The starting design is an antibody Fv set against an HTH cro/C1-type domain-containing protein from Bacillota. Its heavy chain (HC) and light chain (LC) are each numbered sequentially from the first residue, without an antibody numbering scheme.

Target sequence: MSYDRSRKMTLLCAAKVRSRICVCGKEQLEVAEWCLVSPRQVRNWIRKDTNISVSNLFNLADFLNCHPEDLVISHPMPKERE

Starting design: VH: QVQLVQSGAEVKKPGSSVKVSCKASGGTFSRAFISWVRQAPGQGLEWMGWIYPGLDQTNYAQKFQGRVIITADESSNTAYMELNSLKSEDTAVYYCAKYGYFPSSSGSRGDYSALDIWGQGTMVTVSS VL: DIVLTQTPLSLPVSLGDQASISCRSSQSLLDSNGNTYLHWYLQKPGQSPKLLIYKVSNRASGVPDRFSGSGSGTDFTLKISRVEAEDLGVYFCSQDILDPGYTFGAGTKLELK

Every structure and binding outcome described here is a model's prediction, not a measurement.

The Fv sits over a target helix that presents Arg40, Arg43 and Arg47. LC Asp96 forms salt bridges with Arg40 and Arg43, HC Asp111 with Arg43, and LC Asp31 with Arg47. HC Phe33, Trp50, Tyr52 and Leu55 cover the target from Leu36 to Arg40, while CDR-H3 reaches toward Ile21, Glu27 and Leu29. Nearby, HC Arg31 pairs with target Glu33. Each variant is made from, and compared with, the best design so far, called the working design.

## HC R31Y and LC S32N

With HC R31Y and LC S32N, computed binding goes down. HC Arg31 in CDR-H1 had paired with target Glu33, and LC Ser32 in CDR-L1 had hydrogen-bonded to the backbone of target Arg47. Tyrosine cannot supply the positive charge, and asparagine changes the reach of the polar group. Either could matter, but the model finds no reliable pose to examine.

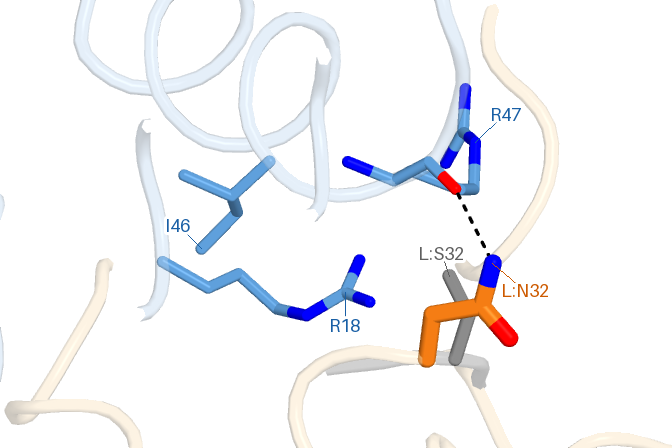
LC S32N beside target Arg18, Ile46 and Arg47, with the old side chain in gray, the new one in orange and target residues in blue. In every panel, a dashed line is a polar contact in that particular model; the discussion ignores those that don't recur across predictions.

## HC G110T/Y112V

The CDR-H3 variant HC G110T/Y112V is less likely to bind, by the model. Gly110 only grazed target Glu27 and Gln28, whereas Tyr112 lay against Leu29 and Pro39 and hydrogen-bonded through its backbone to Arg40 and Arg43. Valine lacks the ring's reach, and threonine restricts a flexible backbone. With the pose uncertain, these remain possible explanations.

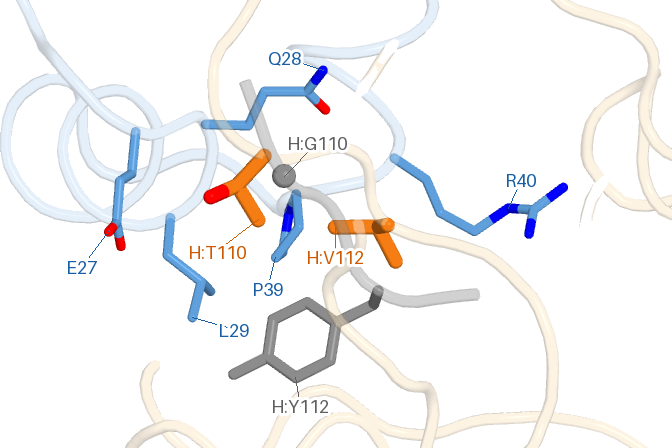
HC G110T/Y112V with target Glu27, Gln28, Leu29, Pro39 and Arg40.

## HC Y99E/G110T

Computed binding goes up with HC Y99E/G110T. In CDR-H3, Tyr99 had scarcely met target Arg40; Glu99 forms a salt bridge with it, adding a carboxylate to a strongly basic patch. Thr110 gains a backbone hydrogen bond to target Gln28. HC Phe33 extends its contact to Ser38 and Pro39, although HC Trp50 loses Arg40 and HC Tyr112 loses Leu29.

The pair becomes the working design. Threonine is evidently acceptable at 110 here, which casts suspicion on Y112V in the previous variant.

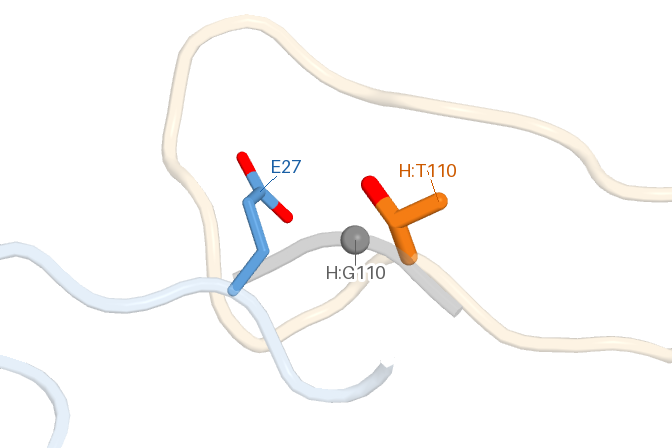
HC G110T beside target Glu27.

## HC F33Y and LC D31A

Combining HC F33Y with LC D31A sends computed binding sharply down, and no dependable pose emerges. HC Phe33 in CDR-H1 rested on target Ser38, Pro39 and Arg40, where an added hydroxyl might be crowded or lack a partner. LC Asp31 in CDR-L1 lay against target Arg47, and alanine removes a negative charge from that neighborhood. The two effects cannot be separated.

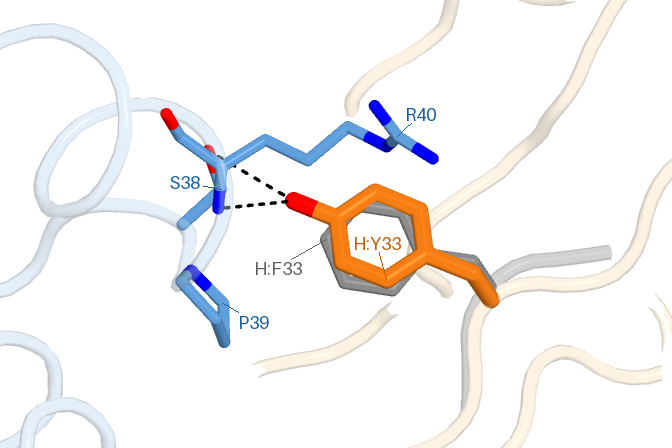
HC F33Y with target Ser38, Pro39 and Arg40.

## HC S104K/S113Y

By the model, HC S104K/S113Y is less likely to bind. Neither serine nor lysine at CDR-H3 position 104 holds a lasting contact, and Tyr113 fails to build on the faint approach of Ser113 to target Arg40 and Arg43. LC Asp96 loses its backbone hydrogen bond to Arg40. The larger side chains may disturb the loop, but the contacts explain little.

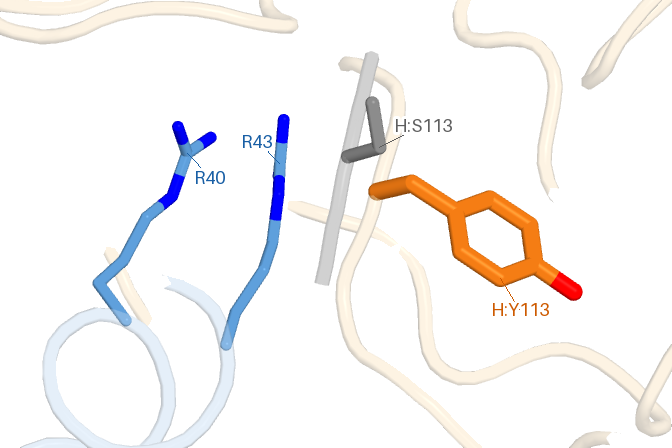
HC S113Y near target Arg40 and Arg43.

## LC D31E/S32P

LC D31E/S32P leaves computed binding about level. Glu31 makes a salt bridge with target Arg47, which Asp31 merely touches in the working design. Pro32 rests against Arg18 and Arg47 but cannot make the hydrogen bonds that serine offered to Arg18 and the Arg47 backbone. LC Ile97 also loses its backbone bond to Arg47, while HC Trp50 regains Arg40. Gains and losses seem to cancel, and the working design stays.

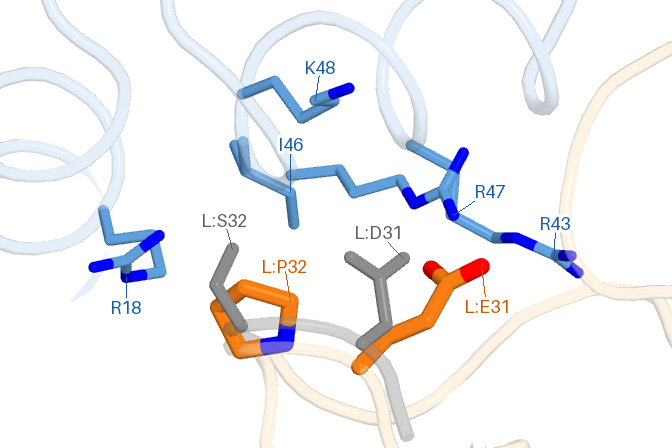
LC D31E/S32P with target Arg18, Arg43, Ile46, Arg47 and Lys48.

## HC E99L and LC D96E

The variant carrying HC E99L and LC D96E is much less likely to bind, by the model. Leucine removes the HC Glu99 salt bridge to target Arg40. LC Asp96 in CDR-L3 engaged Arg40 and Arg43 through both side chain and backbone; glutamate keeps the charge but adds a methylene that may misplace it. No convincing pose remains, plausibly because both acidic partners of Arg40 change together.

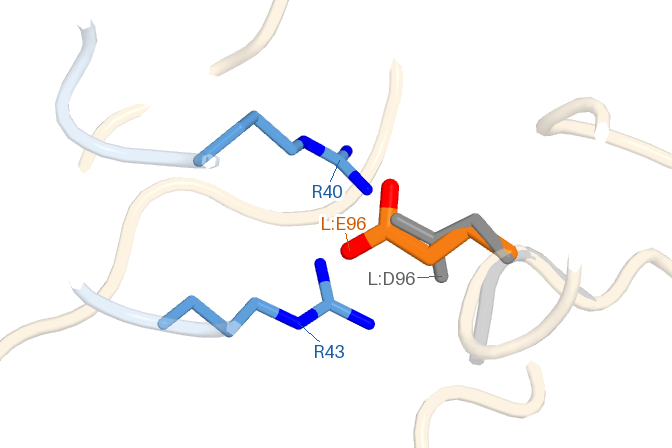
LC D96E, laid onto the earlier design's pose, with target Arg40 and Arg43.

## HC R31N and LC I97S

Computed binding falls with HC R31N and LC I97S. HC Arg31 had lain against target Leu29 and paired with Glu33, while the shorter, neutral asparagine keeps neither contact. LC Ser97 in CDR-L3 preserves the backbone hydrogen bond to target Arg47. Losing the arginine is therefore the likelier cause, consistent with the earlier decline involving HC R31Y.

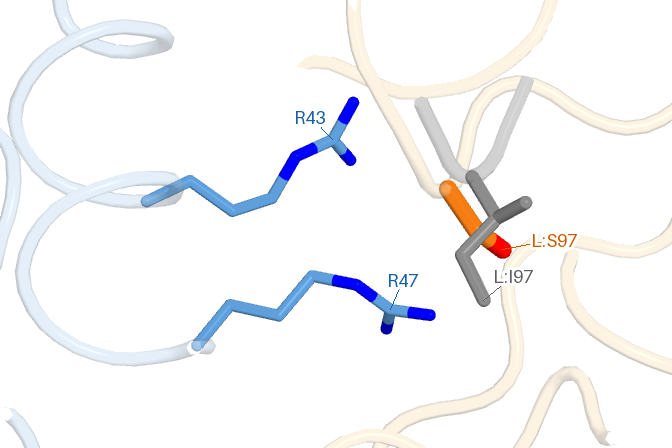
LC I97S with target Arg43 and Arg47.

## HC D111E and LC L98M

HC D111E with LC L98M makes the Fv more likely to bind, by the model. In CDR-H3, Asp111 formed a salt bridge with target Arg43; the longer Glu111 instead hydrogen-bonds to Gln28. Neighboring HC Thr110 gains side-chain and backbone hydrogen bonds to target Glu27, and HC Trp50 returns to Arg40. LC Met98 in CDR-L3 lies against Arg47 as leucine did, while LC Ile97 loses its bond there.

A better-seated CDR-H3 may outweigh the lost salt bridge, though neither substitution is tested alone. Both enter the working design.

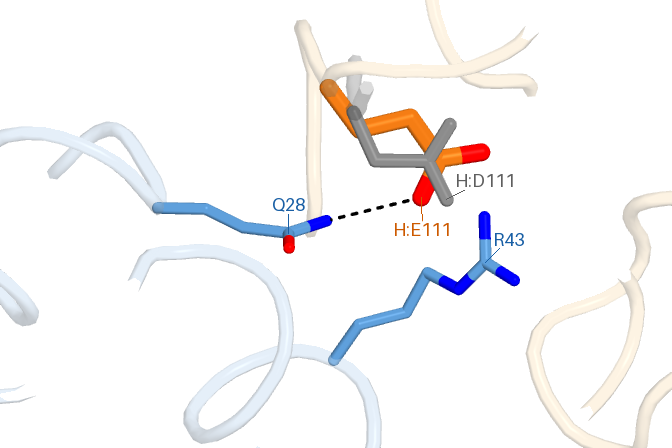
HC D111E with target Gln28 and Arg43.

## HC E111T and LC D96E

For HC E111T with LC D96E, computed binding drops steeply and the pose is unresolved. Threonine is probably too short to reproduce the HC Glu111 hydrogen bond to target Gln28, and it removes a charge. LC D96E again lengthens the partner of target Arg40 and Arg43. Its presence in two large declines suggests a strict geometric requirement, although each has a second possible cause.

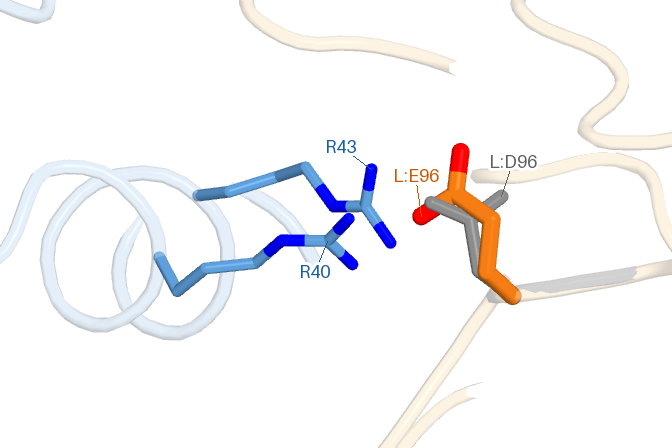
LC D96E with target Arg40 and Arg43, the variant superposed on the earlier design's pose.

## HC S108Y and LC N33D

The model rates HC S108Y with LC N33D as less likely to bind. HC Ser108 in CDR-H3 nestled against target Gln28 and hydrogen-bonded to it; the bulky tyrosine only brushes Glu27, and HC Thr110 loses its side-chain bond to Glu27. In CDR-L1, LC Asp33 meets target Arg18 more fully than asparagine did, but forms no salt bridge. That gain appears too small to offset the disturbed CDR-H3.

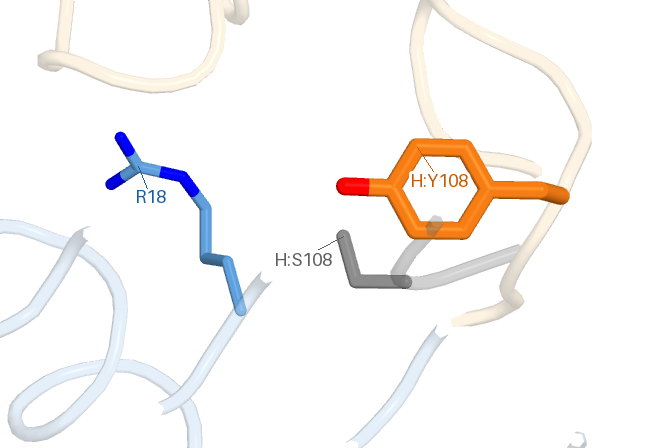
HC S108Y, with the old binder laid onto the new pose and target Arg18 drawn.

## HC Y101S and LC Y37R

When HC Y101S accompanies LC Y37R, computed binding goes down. Serine gives up the contact of the CDR-H3 tyrosine with target Leu29. LC Arg37 in CDR-L1 still lies against target Arg43, as Tyr37 did, but puts positive charge close to Arg40 and Arg43. Repulsion and lost nonpolar contact could both contribute, despite new LC Ser32 contacts with target Ile46.

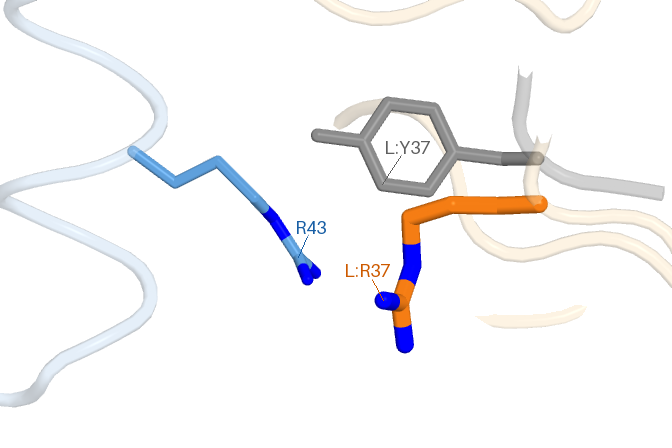
LC Y37R beside target Arg43.

## HC Y52F/Q57K

The CDR-H2 variant HC Y52F/Q57K is far more likely to bind, by the model. Tyr52 covered target Ser38 and Pro39; without the hydroxyl, Phe52 settles against Leu29 and Pro39, a nonpolar surface suited to a plain ring. Gln57 had hydrogen-bonded to Ser38, whereas Lys57 lies along it and reaches the backbone of Leu36, where a carbonyl can accept a bond from its amino group.

Around them, HC Trp50 gains target Ser38, HC Leu55 trades Val37 for Ala32, and HC Tyr101 releases Leu29. The improvement plausibly reflects this whole rearrangement, and the pair joins the working design.

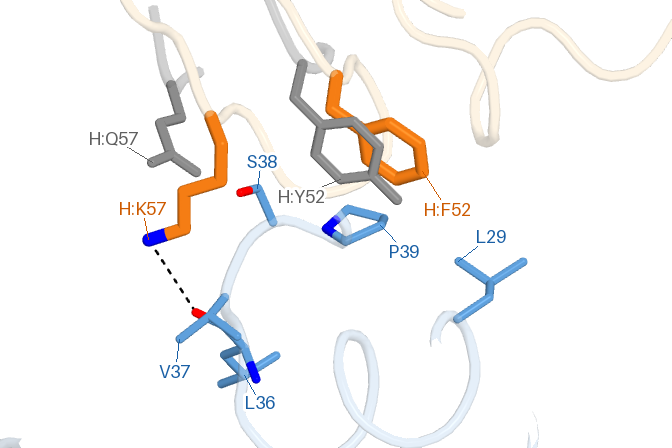
HC Y52F/Q57K with target Leu29, Leu36, Val37, Ser38 and Pro39.

## HC E99R and LC Y102W

Computed binding falls a long way with HC E99R and LC Y102W, leaving no trustworthy pose. HC Arg99 reverses the charge that paired with target Arg40, making repulsion a natural explanation. LC Tyr102 in CDR-L3 only skirted Arg40, but the larger tryptophan could crowd the same site.

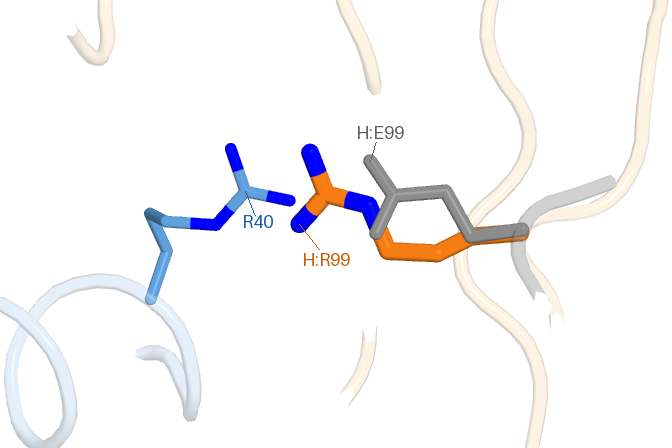
HC E99R beside target Arg40, with the variant placed on the earlier design's pose.

## HC W50Y/L55I

HC W50Y/L55I proves much less likely to bind, by the model. In CDR-H2, Tyr50 keeps contact with target Arg40 but replaces the packing of tryptophan on Ser38 with a hydrogen bond. Ile55 touches Leu36 and Val37, where leucine touched Ala32 and Leu36. HC Lys57 loses Ser38, LC Ser32 loses Arg18 and LC Met98 loses Arg47. A smaller ring and altered branching may shift the fit, but with other contacts gained, the size of the decline is not fully explained.

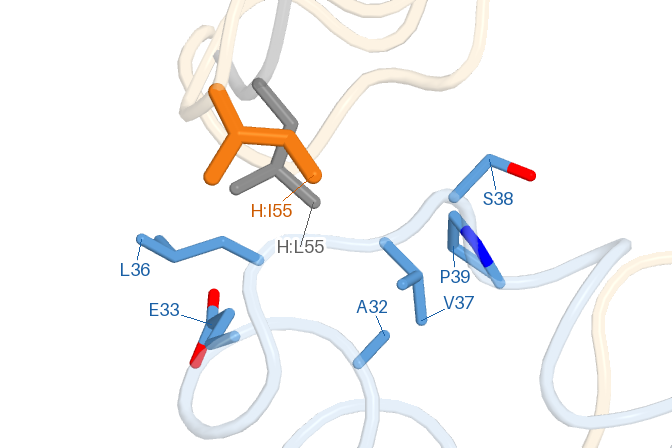
HC L55I with target Ala32, Glu33 and Leu36 through Pro39.

## HC R109K and LC D96W

Pairing HC R109K with LC D96W drives computed binding far down, and the model cannot place the Fv with assurance. HC Arg109 in CDR-H3 lay along target Gly25 and Glu27, bonded to the Lys26 backbone and formed a salt bridge with Glu27. Lysine keeps the charge but lacks the broad guanidinium group. LC Trp96 replaces the carboxylate serving target Arg40 and Arg43 with a bulky ring, probably the harsher change.

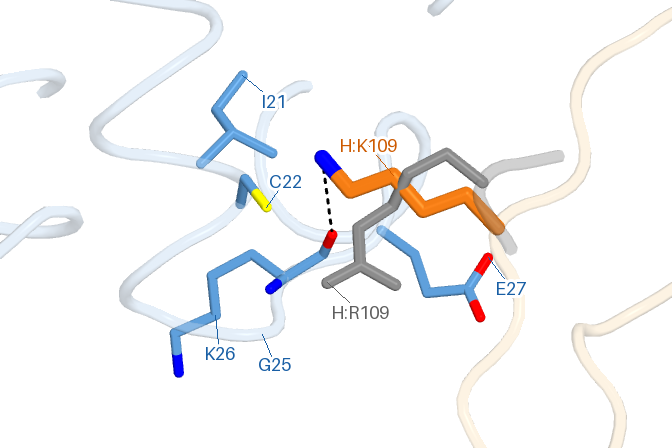
HC R109K with target Ile21, Cys22, Gly25, Lys26 and Glu27.

## HC E111P and LC Y37F

With HC E111P and LC Y37F, the Fv is far less likely to bind, by the model, and its pose is undetermined. HC Glu111 hydrogen-bonds to target Gln28 and touches Arg43 in the working design. Proline removes its carboxylate and constrains the loop. LC Phe37 retains the ring that lay against Arg43, so it seems the milder substitution, though the missing hydroxyl could matter.

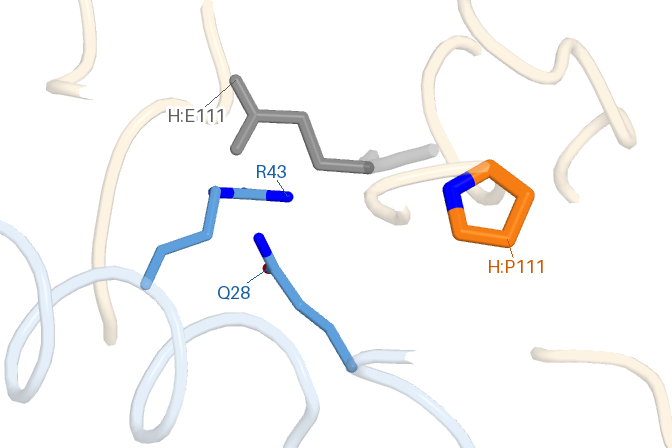
HC E111P with target Gln28 and Arg43.

## HC E111I and LC D31T

A large fall in computed binding follows HC E111I with LC D31T, again without a settled pose. The isoleucine side chain cannot hydrogen-bond to target Gln28, and threonine removes the LC charge beside Arg47. Every neutral replacement at HC 111 or LC 31 accompanies a steep decline, suggesting that acids are preferred, although none is tested alone.

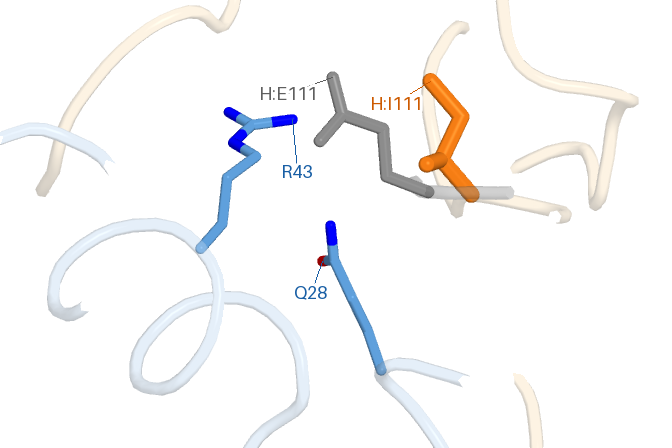
HC E111I beside target Gln28 and Arg43.

## What the predictions favor

The best design overall carries HC Y52F/Q57K/Y99E/G110T/D111E and LC L98M. By the model, it is far more likely to bind than the starting design, and its interface is predicted with confidence.

Final design: VH: QVQLVQSGAEVKKPGSSVKVSCKASGGTFSRAFISWVRQAPGQGLEWMGWIFPGLDKTNYAQKFQGRVIITADESSNTAYMELNSLKSEDTAVYYCAKEGYFPSSSGSRTEYSALDIWGQGTMVTVSS VL: DIVLTQTPLSLPVSLGDQASISCRSSQSLLDSNGNTYLHWYLQKPGQSPKLLIYKVSNRASGVPDRFSGSGSGTDFTLKISRVEAEDLGVYFCSQDIMDPGYTFGAGTKLELK

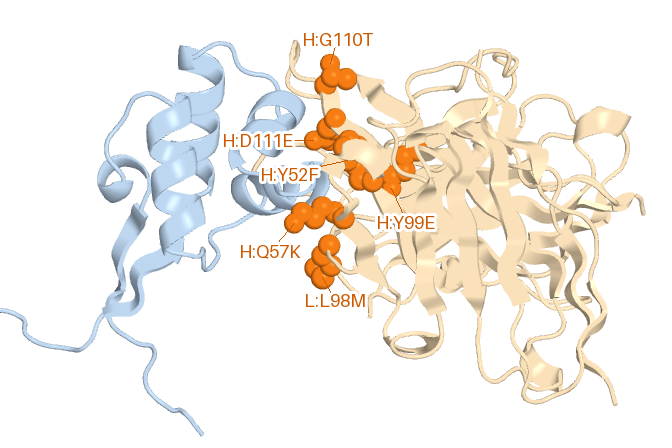
The whole final complex, with the target in pale blue, the binder in pale orange and side chains that differ from the start as orange spheres.

The predictions favor well-placed acids around the target's arginines: LC Asp96 for Arg40 and Arg43, HC Glu99 for Arg40, HC Glu111 between Gln28 and Arg43, and aspartate or glutamate at LC 31 beside Arg47. Positive charge belongs where the target is acidic, with HC Arg31 at Glu33 and HC Arg109 at Glu27, next to the backbone bond from HC Thr110.

Target Leu29, Ala32 and the stretch from Leu36 to Arg40 call for closely fitted aromatic and aliphatic groups. HC Phe33, Trp50, Phe52, Leu55 and Tyr112 supply them, with HC Lys57 bonding to the target backbone at the edge.

The computed results argue against positive charge near target Arg40 and Arg43, neutralizing the binder's interface acids, altering LC Asp96, and adding bulk at the small CDR-H3 serines. Because all substitutions come in pairs, these preferences are inferences, firmest where several variants agree.